Designing a minibinder for a copper-binding protein

The target is a copper-binding protein from Alphaproteobacteria, possibly a single domain of it.

Target sequence: MIPQEETFKKKEENKMTNFFRFFSITLFISSLVLAKGDLAIRAKKLELKLGSETSDYDMSQKVFEMETGKAYRLEISSMGFKEYEIEAEDFFRNIWVRSIEIKGIELDVPVINEIELEREGEVEIKFVPIRPGDYKFEIEGLQSKGMVGKFIVK

Starting binder: MDDDDDEDDQIVRLRINPKDGRGRPAFRELKRLARRLARQARRNRNITVRVFERPGGQLVIEIRIRRRQ

Computed backbone of the complex, before any changes:
């Protein structure tokens, strides 16, 4: 009796695939080094304030314009009148997060999809957009109150 | 001895969704992220970092910052 798994051979593509990934990363890094004489990327400041003394549903700005490849720091702050959860899945998939700063403390969190501010406070996201597009963002559960906006990346 | 007023703590949650139809992030990458964040938290006693998974596979990184007022 011959098992059918004897004819089943797994293709050993893992080594080739990993090698190709390393090549791609190396080439990209080399390209970056060649193009840049800049020592530190100066980040433009963007501000989003959630809630105000006049309304829990206020947003200080609803449209943010930015350019692919440029550095930004987005400060999101809350007055603490509600729990605010920023949902911007498509936008966050198309940026490089350099760091997240909370109360002057920098955290190396390279991947995010949503940010929640449970209380009064602030968070700053330092990032670089990597793909042009119009990206919606919204505050979870408060969209019907008008808490929606967009990031326009050129 | 003296208690922290946890009502003054700042709480920020960073959420990482599972990829559409592709399942959750690889276990190895989650372990690397958790180790990195734990290392950063050890540098500052006022920071507590929790990493947990919600139903549906969403990863949550909760950062609590204790401040004396």
């Amino acid at each position: 009796m011959i098992p059918q798994e004897e004819t089943f051979k797994k293709k050993e593509e893992n080594k080739m695939t990993n090698f190709f990934r390393f090549f791609s990363i190396t080439l990209f890094i080399s390209s970056l080094v060649l193009a840049k004489g800049d020592l530190a990327i100066r980040a433009k400041k963007l501000e989003l304030k959630l809630g105000s003394e006049t309304s829990d549903y206020d947003m200080s700005q609803k449209v943010f314009e930015m350019e692919t490849g440029k550095a930004y720091r987005l400060e999101i702050s809350s007055m603490g009148f509600k729990e605010y959860e920023i949902e911007a899945e498509d936008f966050f998939r198309n940026i490089w997060v350099r760091s997240i700063e909370i109360k002057g403390i920098e955290l190396d969190v390279p991947v995010i999809n949503e940010i929640e501010l449970e209380r009064e406070g602030e968070v700053e996201i330092k990032f670089v957009p990597i793909r042009p597009g119009d990206y919606k963002f919204e505050i979870e559960g408060l969209q019907s109150k008008g808490m929606v906006g967009k990031f326009i990346v050129k | 001895m003296d208690d922290d007023d946890d009502e003054d703590d700042q709480i920020v949650r960073l959420r990482i969704n599972p990829k559409d139809g592709r399942g959750r992030p690889a276990f190895r990458e989650l372990k690397r992220l958790a180790r990195r964040l734990a290392r950063q938290a050890r540098r500052n006693r006022n920071i507590t970092v929790r990493v947990f998974e919600r139903p549906g596979g969403q990863l949550v990184i909760e950062i609590r910052i204790r401040r004396r007022q």

All structures here are computed, and every effect on binding is judged from those models rather than measured.

Step 1. What does E29→Q do to the binder's second helix, where E29 has no steady contact with the target?

Prediction: The modelled interaction is essentially unchanged. Q29 finds no lasting partner either, and the starting binder remains the working design.

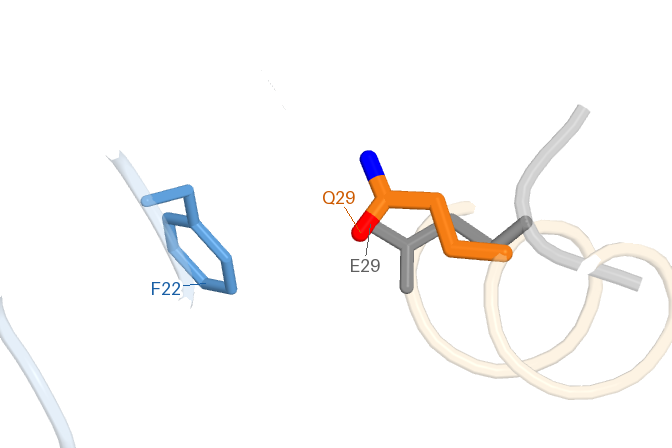
E29→Q near target F22, with the old side chain gray, the new one orange and target residues blue. Only one of the repeated predictions is pictured each time, with dashes for its possible hydrogen bonds; some don't hold up in repeat predictions, and the text doesn't count them.

Step 2. V12, in the binder's first strand, rests against target I102. How does V12→K fare?

Prediction: Binding is predicted to weaken sharply, with no reliable bound arrangement. Lysine probably brings a charge into a hydrophobic contact. The replacement is dropped.

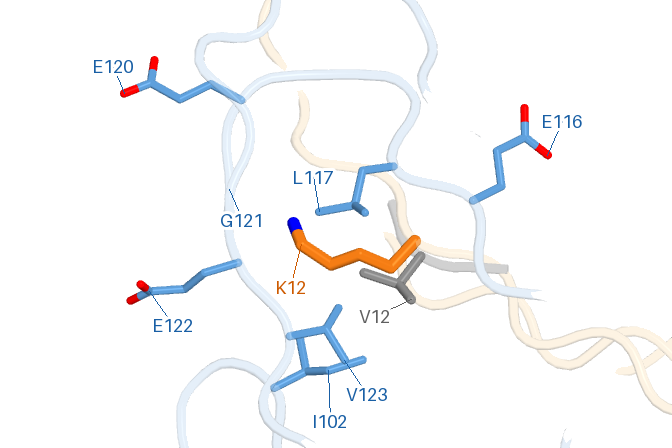
V12→K among target I102, L117 and V123.

Step 3. In the binder's third strand, Q58 hydrogen-bonds to target E114, and I65 sits against target I102 and K103. What follows from Q58→F with I65→A?

Prediction: The effect is negative, so neither is kept. F58 makes no lasting contact, and the smaller A65 reaches only K103. Either loss could be responsible.

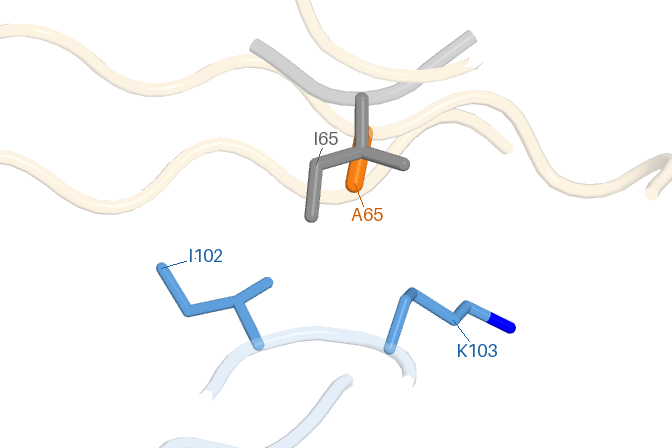
I65→A beside target I102 and K103.

Step 4. Binder E7, in the first helix, makes a backbone hydrogen bond to target R119. What if E7→D is combined with Q58→E, at the partner of target E114?

Prediction: The modelled interaction gets weaker, and the pair is discarded. The binder shifts, D7 only grazes R119, and E58 puts a negative charge near E114, where it is probably repelled.

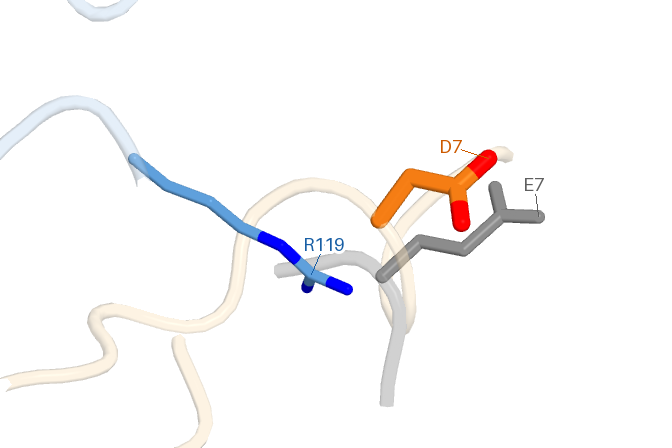
E7→D beside target R119.

Step 5. The binder's R13 pairs its backbone with target E116 and forms salt bridges to E116 and E118, while its second-strand I47 touches target I105. What comes of R13→P and I47→V?

Prediction: The effect is strongly negative, and no convincing complex forms. Proline lacks both a charge and a backbone NH, making it the likelier cause, though it is not tested alone. Both are dropped.

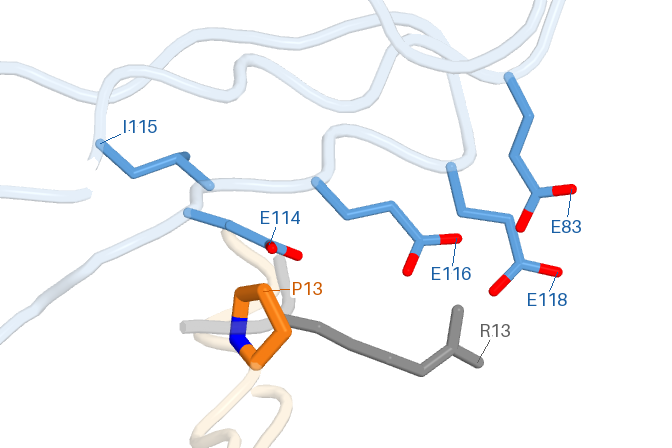
R13→P near target E116 and E118, with the variant overlaid on the earlier pose.

Step 6. Third-strand I63 lies against target I102 and L107. How does I63→H change things?

Prediction: Binding is expected to weaken, so I63 stays. Histidine reaches the same residues, but its polar ring may suit these hydrocarbon side chains less well.

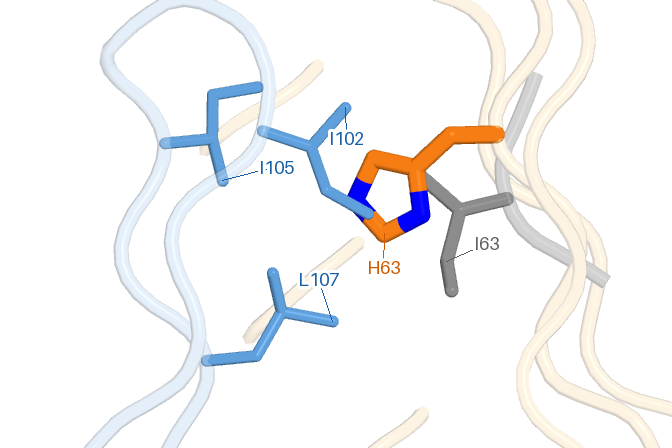
I63→H among target I102, I105 and L107.

Step 7. What about I63→P at that same spot, together with L33→K, where the binder's second helix touches target P110?

Prediction: The modelled interaction stays about level, and neither is adopted. P63 retains target I102, K33 just brushes target D108, and binder I65 gains target I105. These gains and losses may cancel.

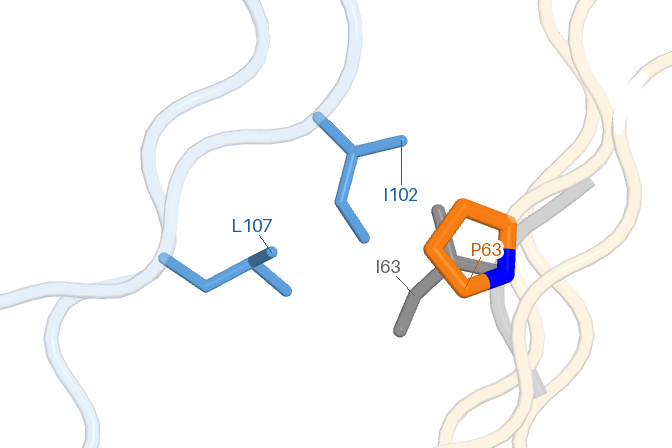
I63→P beside target I102 and L107.

Step 8. Binder loop residue N17 leans on target N113 and makes a backbone hydrogen bond to it. What does N17→T do?

Prediction: It is predicted to weaken binding and is set aside. The hydrogen bond survives, but the packing goes, as does binder D20's salt bridge to target R93. Asparagine may position this loop better.

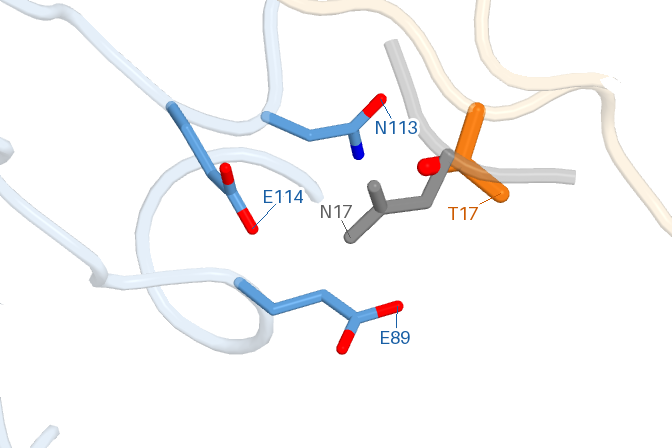
N17→T near target E89, N113 and E114.

Step 9. First-strand I16 touches target V111. What happens with I16→F?

Prediction: The modelled interaction gets stronger, and F16 enters the working design. The binder shifts, and the ring spans target V109, V111 and I112, probably covering this hydrophobic patch more fully.

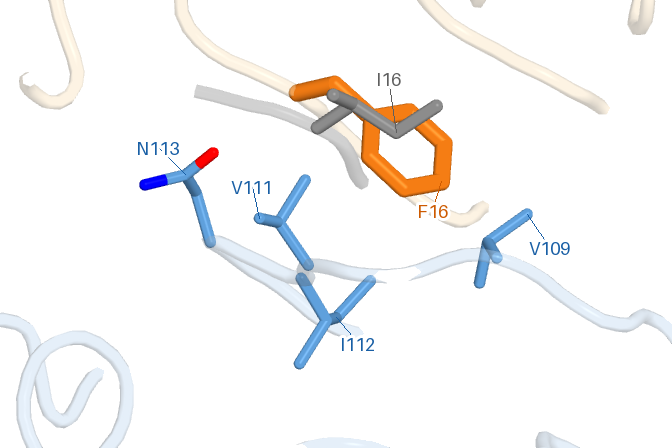
I16→F among target V109, V111 and I112, with the old binder overlaid on the new pose.

Step 10. Binder L33 now has no steady contact, while I63 still meets target I102 and L107. How do L33→I and I63→K fare?

Prediction: Binding is expected to be much weaker, with no dependable pose, so both are dropped. A charge against I102 and L107 is the likelier problem, though the pair is not separated.

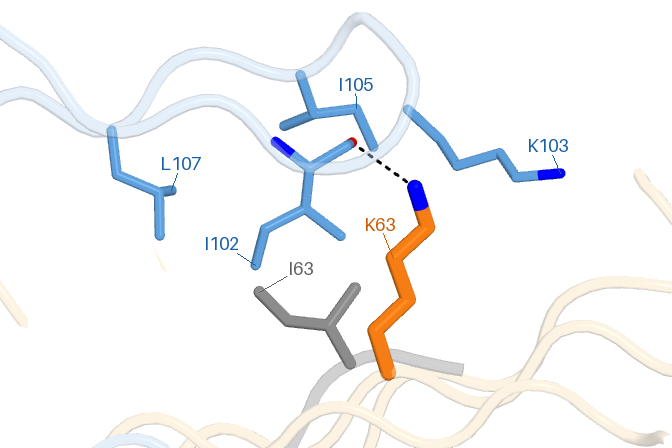
I63→K among target I102, I105 and L107.

Step 11. Binder R15 forms salt bridges to target E85, E114 and E116, and backbone bonds to N113 and E114. What follows from R15→K plus N46→K, at a loop position with no steady contact?

Prediction: The effect is negative, and the working design stands. K15 keeps all but the E114 bridge, K46 finds no partner, and the binder shifts, taking its I65 off target I105. The cause is unclear.

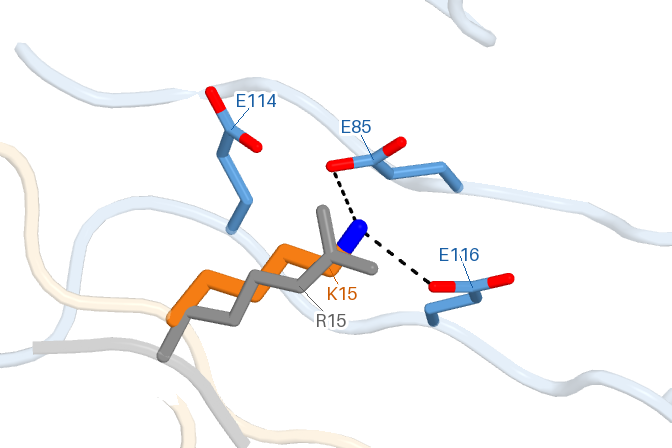
R15→K near target E85, E114 and E116.

Step 12. Binder I11 pairs its backbone with target E118 and rests on E118 and R119, while I65 touches target I102, K103 and I105. What do I11→E and I65→L do?

Prediction: The modelled interaction gets far weaker, and neither is kept. E11 preserves the pairing but sets like charges together at E118, and L65 loses both isoleucines. Each plausibly hurts.

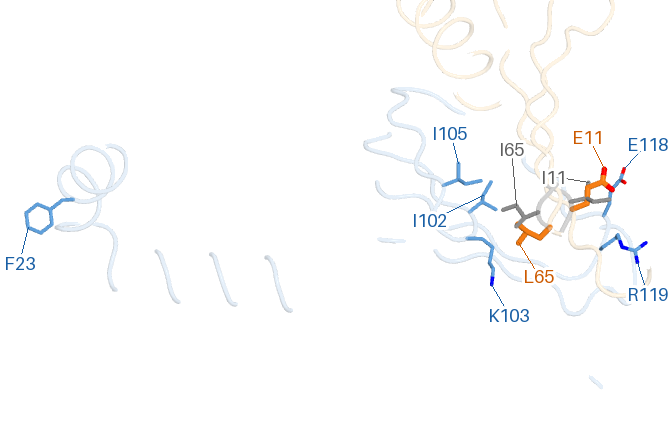
I11→E and I65→L near target I102, K103, I105, E118 and R119.

Step 13. Neither G23 nor E29, in the binder's second helix, has a steady target contact. What comes of G23→V with E29→Q?

Prediction: The effect is positive, and both join the working design. Q29 bonds to target D108's backbone and meets P110, V23 grazes target V111 and N113, and binder R22 gains target F92 and R93. E29→Q alone was neutral earlier, so its setting probably matters.

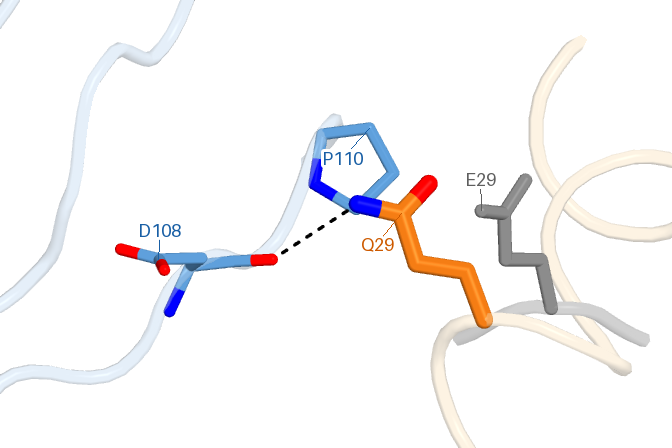
E29→Q beside target D108 and P110, with the old binder overlaid on the new pose.

Step 14. Binder V12 now contacts target I102 and V123, and L33 contacts target L107. How do V12→I and L33→E fare?

Prediction: They are predicted to strengthen binding and are carried forward. I12 keeps the same partners, perhaps filling the space better. E33 meets target V109 and bonds to D108's backbone, despite their like charges. Neither can be credited alone.

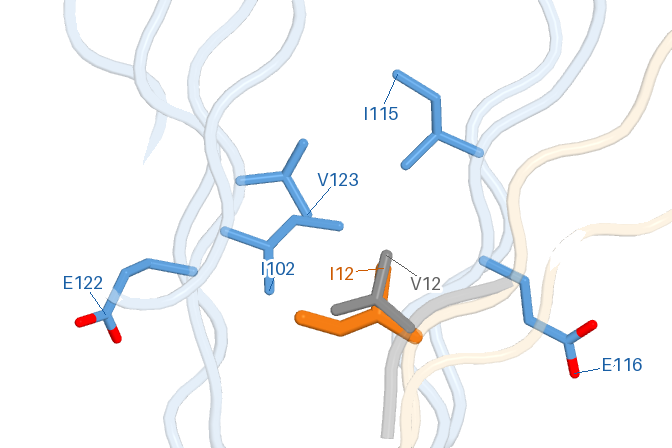
V12→I among target I102, I115 and V123.

Step 15. First-strand Q10 touches target E120 and G121, and second-helix L37 touches target I105 and L107. What happens with Q10→V and L37→G?

Prediction: The modelled interaction gets stronger, so both enter the working design. V10 keeps E120, while G37 has almost no contact. Binder R36 gains a salt bridge to target D108, and Q40 bonds to target E106's backbone. The helix may settle better, or valine may steady the strand.

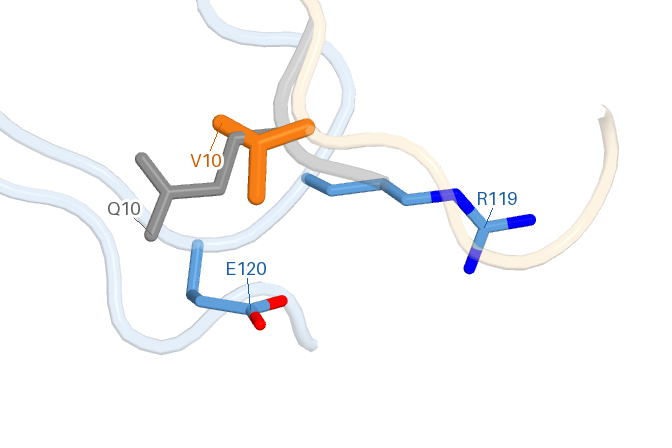
Q10→V beside target R119 and E120, with the old binder overlaid on the new pose.

Step 16. Binder F16 covers target V109, V111 and I112, and N17 leans on target N113. What do F16→Y and N17→Q do?

Prediction: The effect is strongly negative, and both are discarded. Y16 loses V109, and Q17 retains only its backbone bond. The hydroxyl may suit the patch poorly, and the lost packing at 17 echoes step 8.

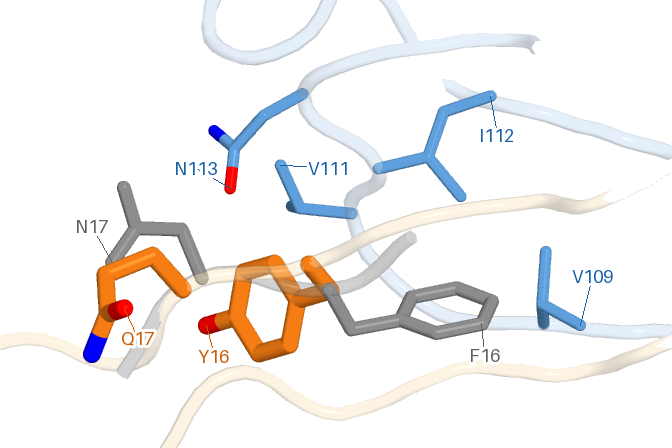
F16→Y and N17→Q near target V109, V111, I112 and N113.

Step 17. What about F16→L on that patch, with D9→E at a binder loop residue that makes a backbone bond to target R119?

Prediction: Binding is expected to weaken greatly, so the working design stands. L16 misses target V109, perhaps for lack of reach, and E9 only skims target R119 and E120. Either could contribute.

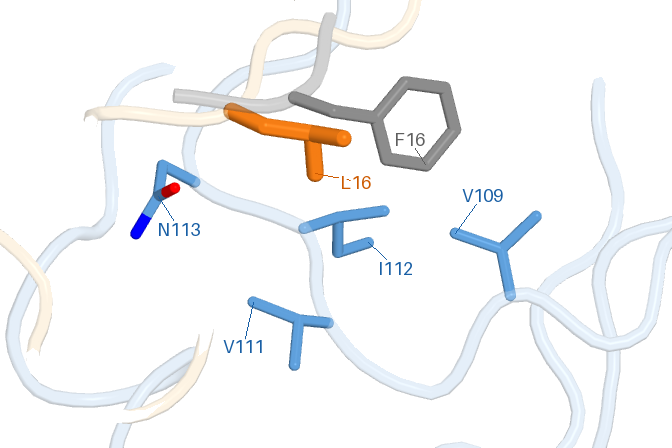
F16→L among target V109, V111 and I112.

Step 18. Binder R15 now bridges to target E85 and E116, while second-helix A26 hardly reaches target P110. What follows from R15→K with A26→Y?

Prediction: There is little change, and neither is adopted. K15 keeps both bridges, and Y26 lies against target P110 and V111. Binder R22 loses its packing on target R93 and V111, possibly offsetting that gain.

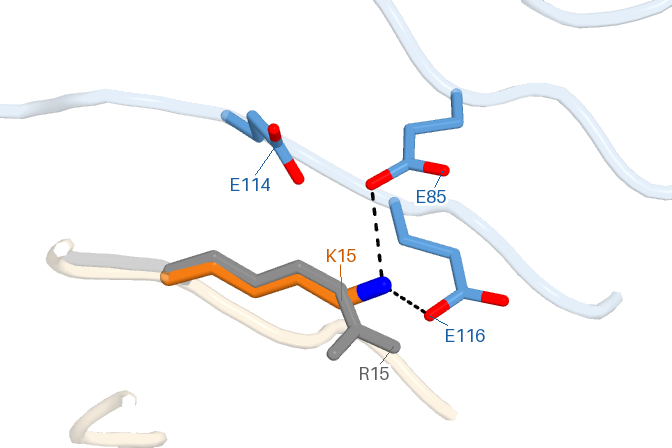
R15→K beside target E85, E114 and E116.

Step 19. What if R15→F, at those salt bridges, accompanies L30→I, where the binder's second helix touches target V109?

Prediction: The modelled interaction is about the same, and both are left out. I30 keeps V109. F15 gives up the bridges but retains the backbone bonds and lies against target E114 and E116, suggesting that charge is dispensable here.

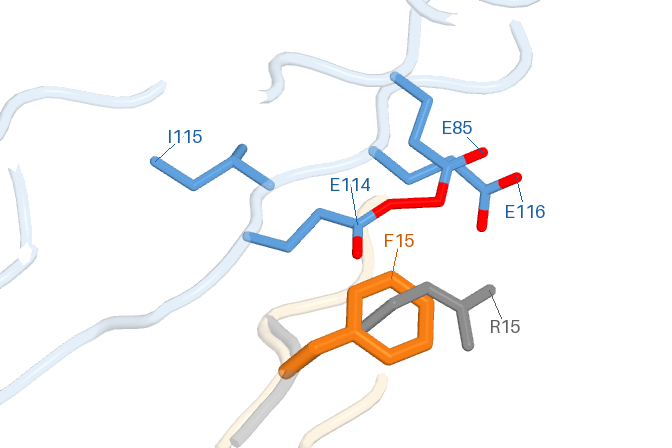
R15→F near target E85, E114 and E116.

The best design overall comes from step 15 and carries Q10→V, V12→I, I16→F, G23→V, E29→Q, L33→E and L37→G. Its modelled interface is confident, and it is predicted to bind much more strongly than the starting binder.

Final binder: MDDDDDEDDVIIRLRFNPKDGRVRPAFRQLKREARRGARQARRNRNITVRVFERPGGQLVIEIRIRRRQ

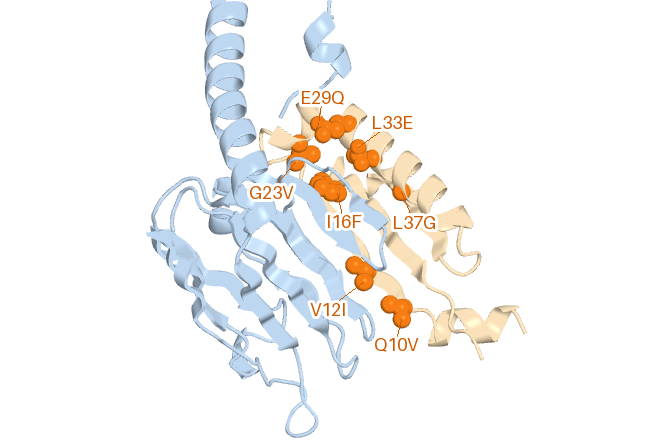
The final complex, with the target pale blue, the binder pale orange and changed side chains as orange spheres.

The predictions favor a binder strand that pairs, through positions 11, 13 and 15, with the target's backbone along N113 to E118. Hydrophobic side chains at binder 12 and 14 cover target I100, I102, I115 and V123, while nonpolar residues at 63 and 65 meet target I102 and K103. Phenylalanine at 16 has the clearest individual support, with asparagine favored beside it. Binder R13 complements the target's glutamates, though position 15 appears more tolerant. Along the binder's second helix, polar side chains at 29, 33, 36 and 40 reach the backbone of target E106 and D108.

The models disfavor lysine at binder 12, histidine at 63 and threonine at 17. Evidence from paired replacements also cautions against lysine at 63, proline at 13, tyrosine or leucine at 16, and acidic residues at 11 or 58, which face the target's own negative charges.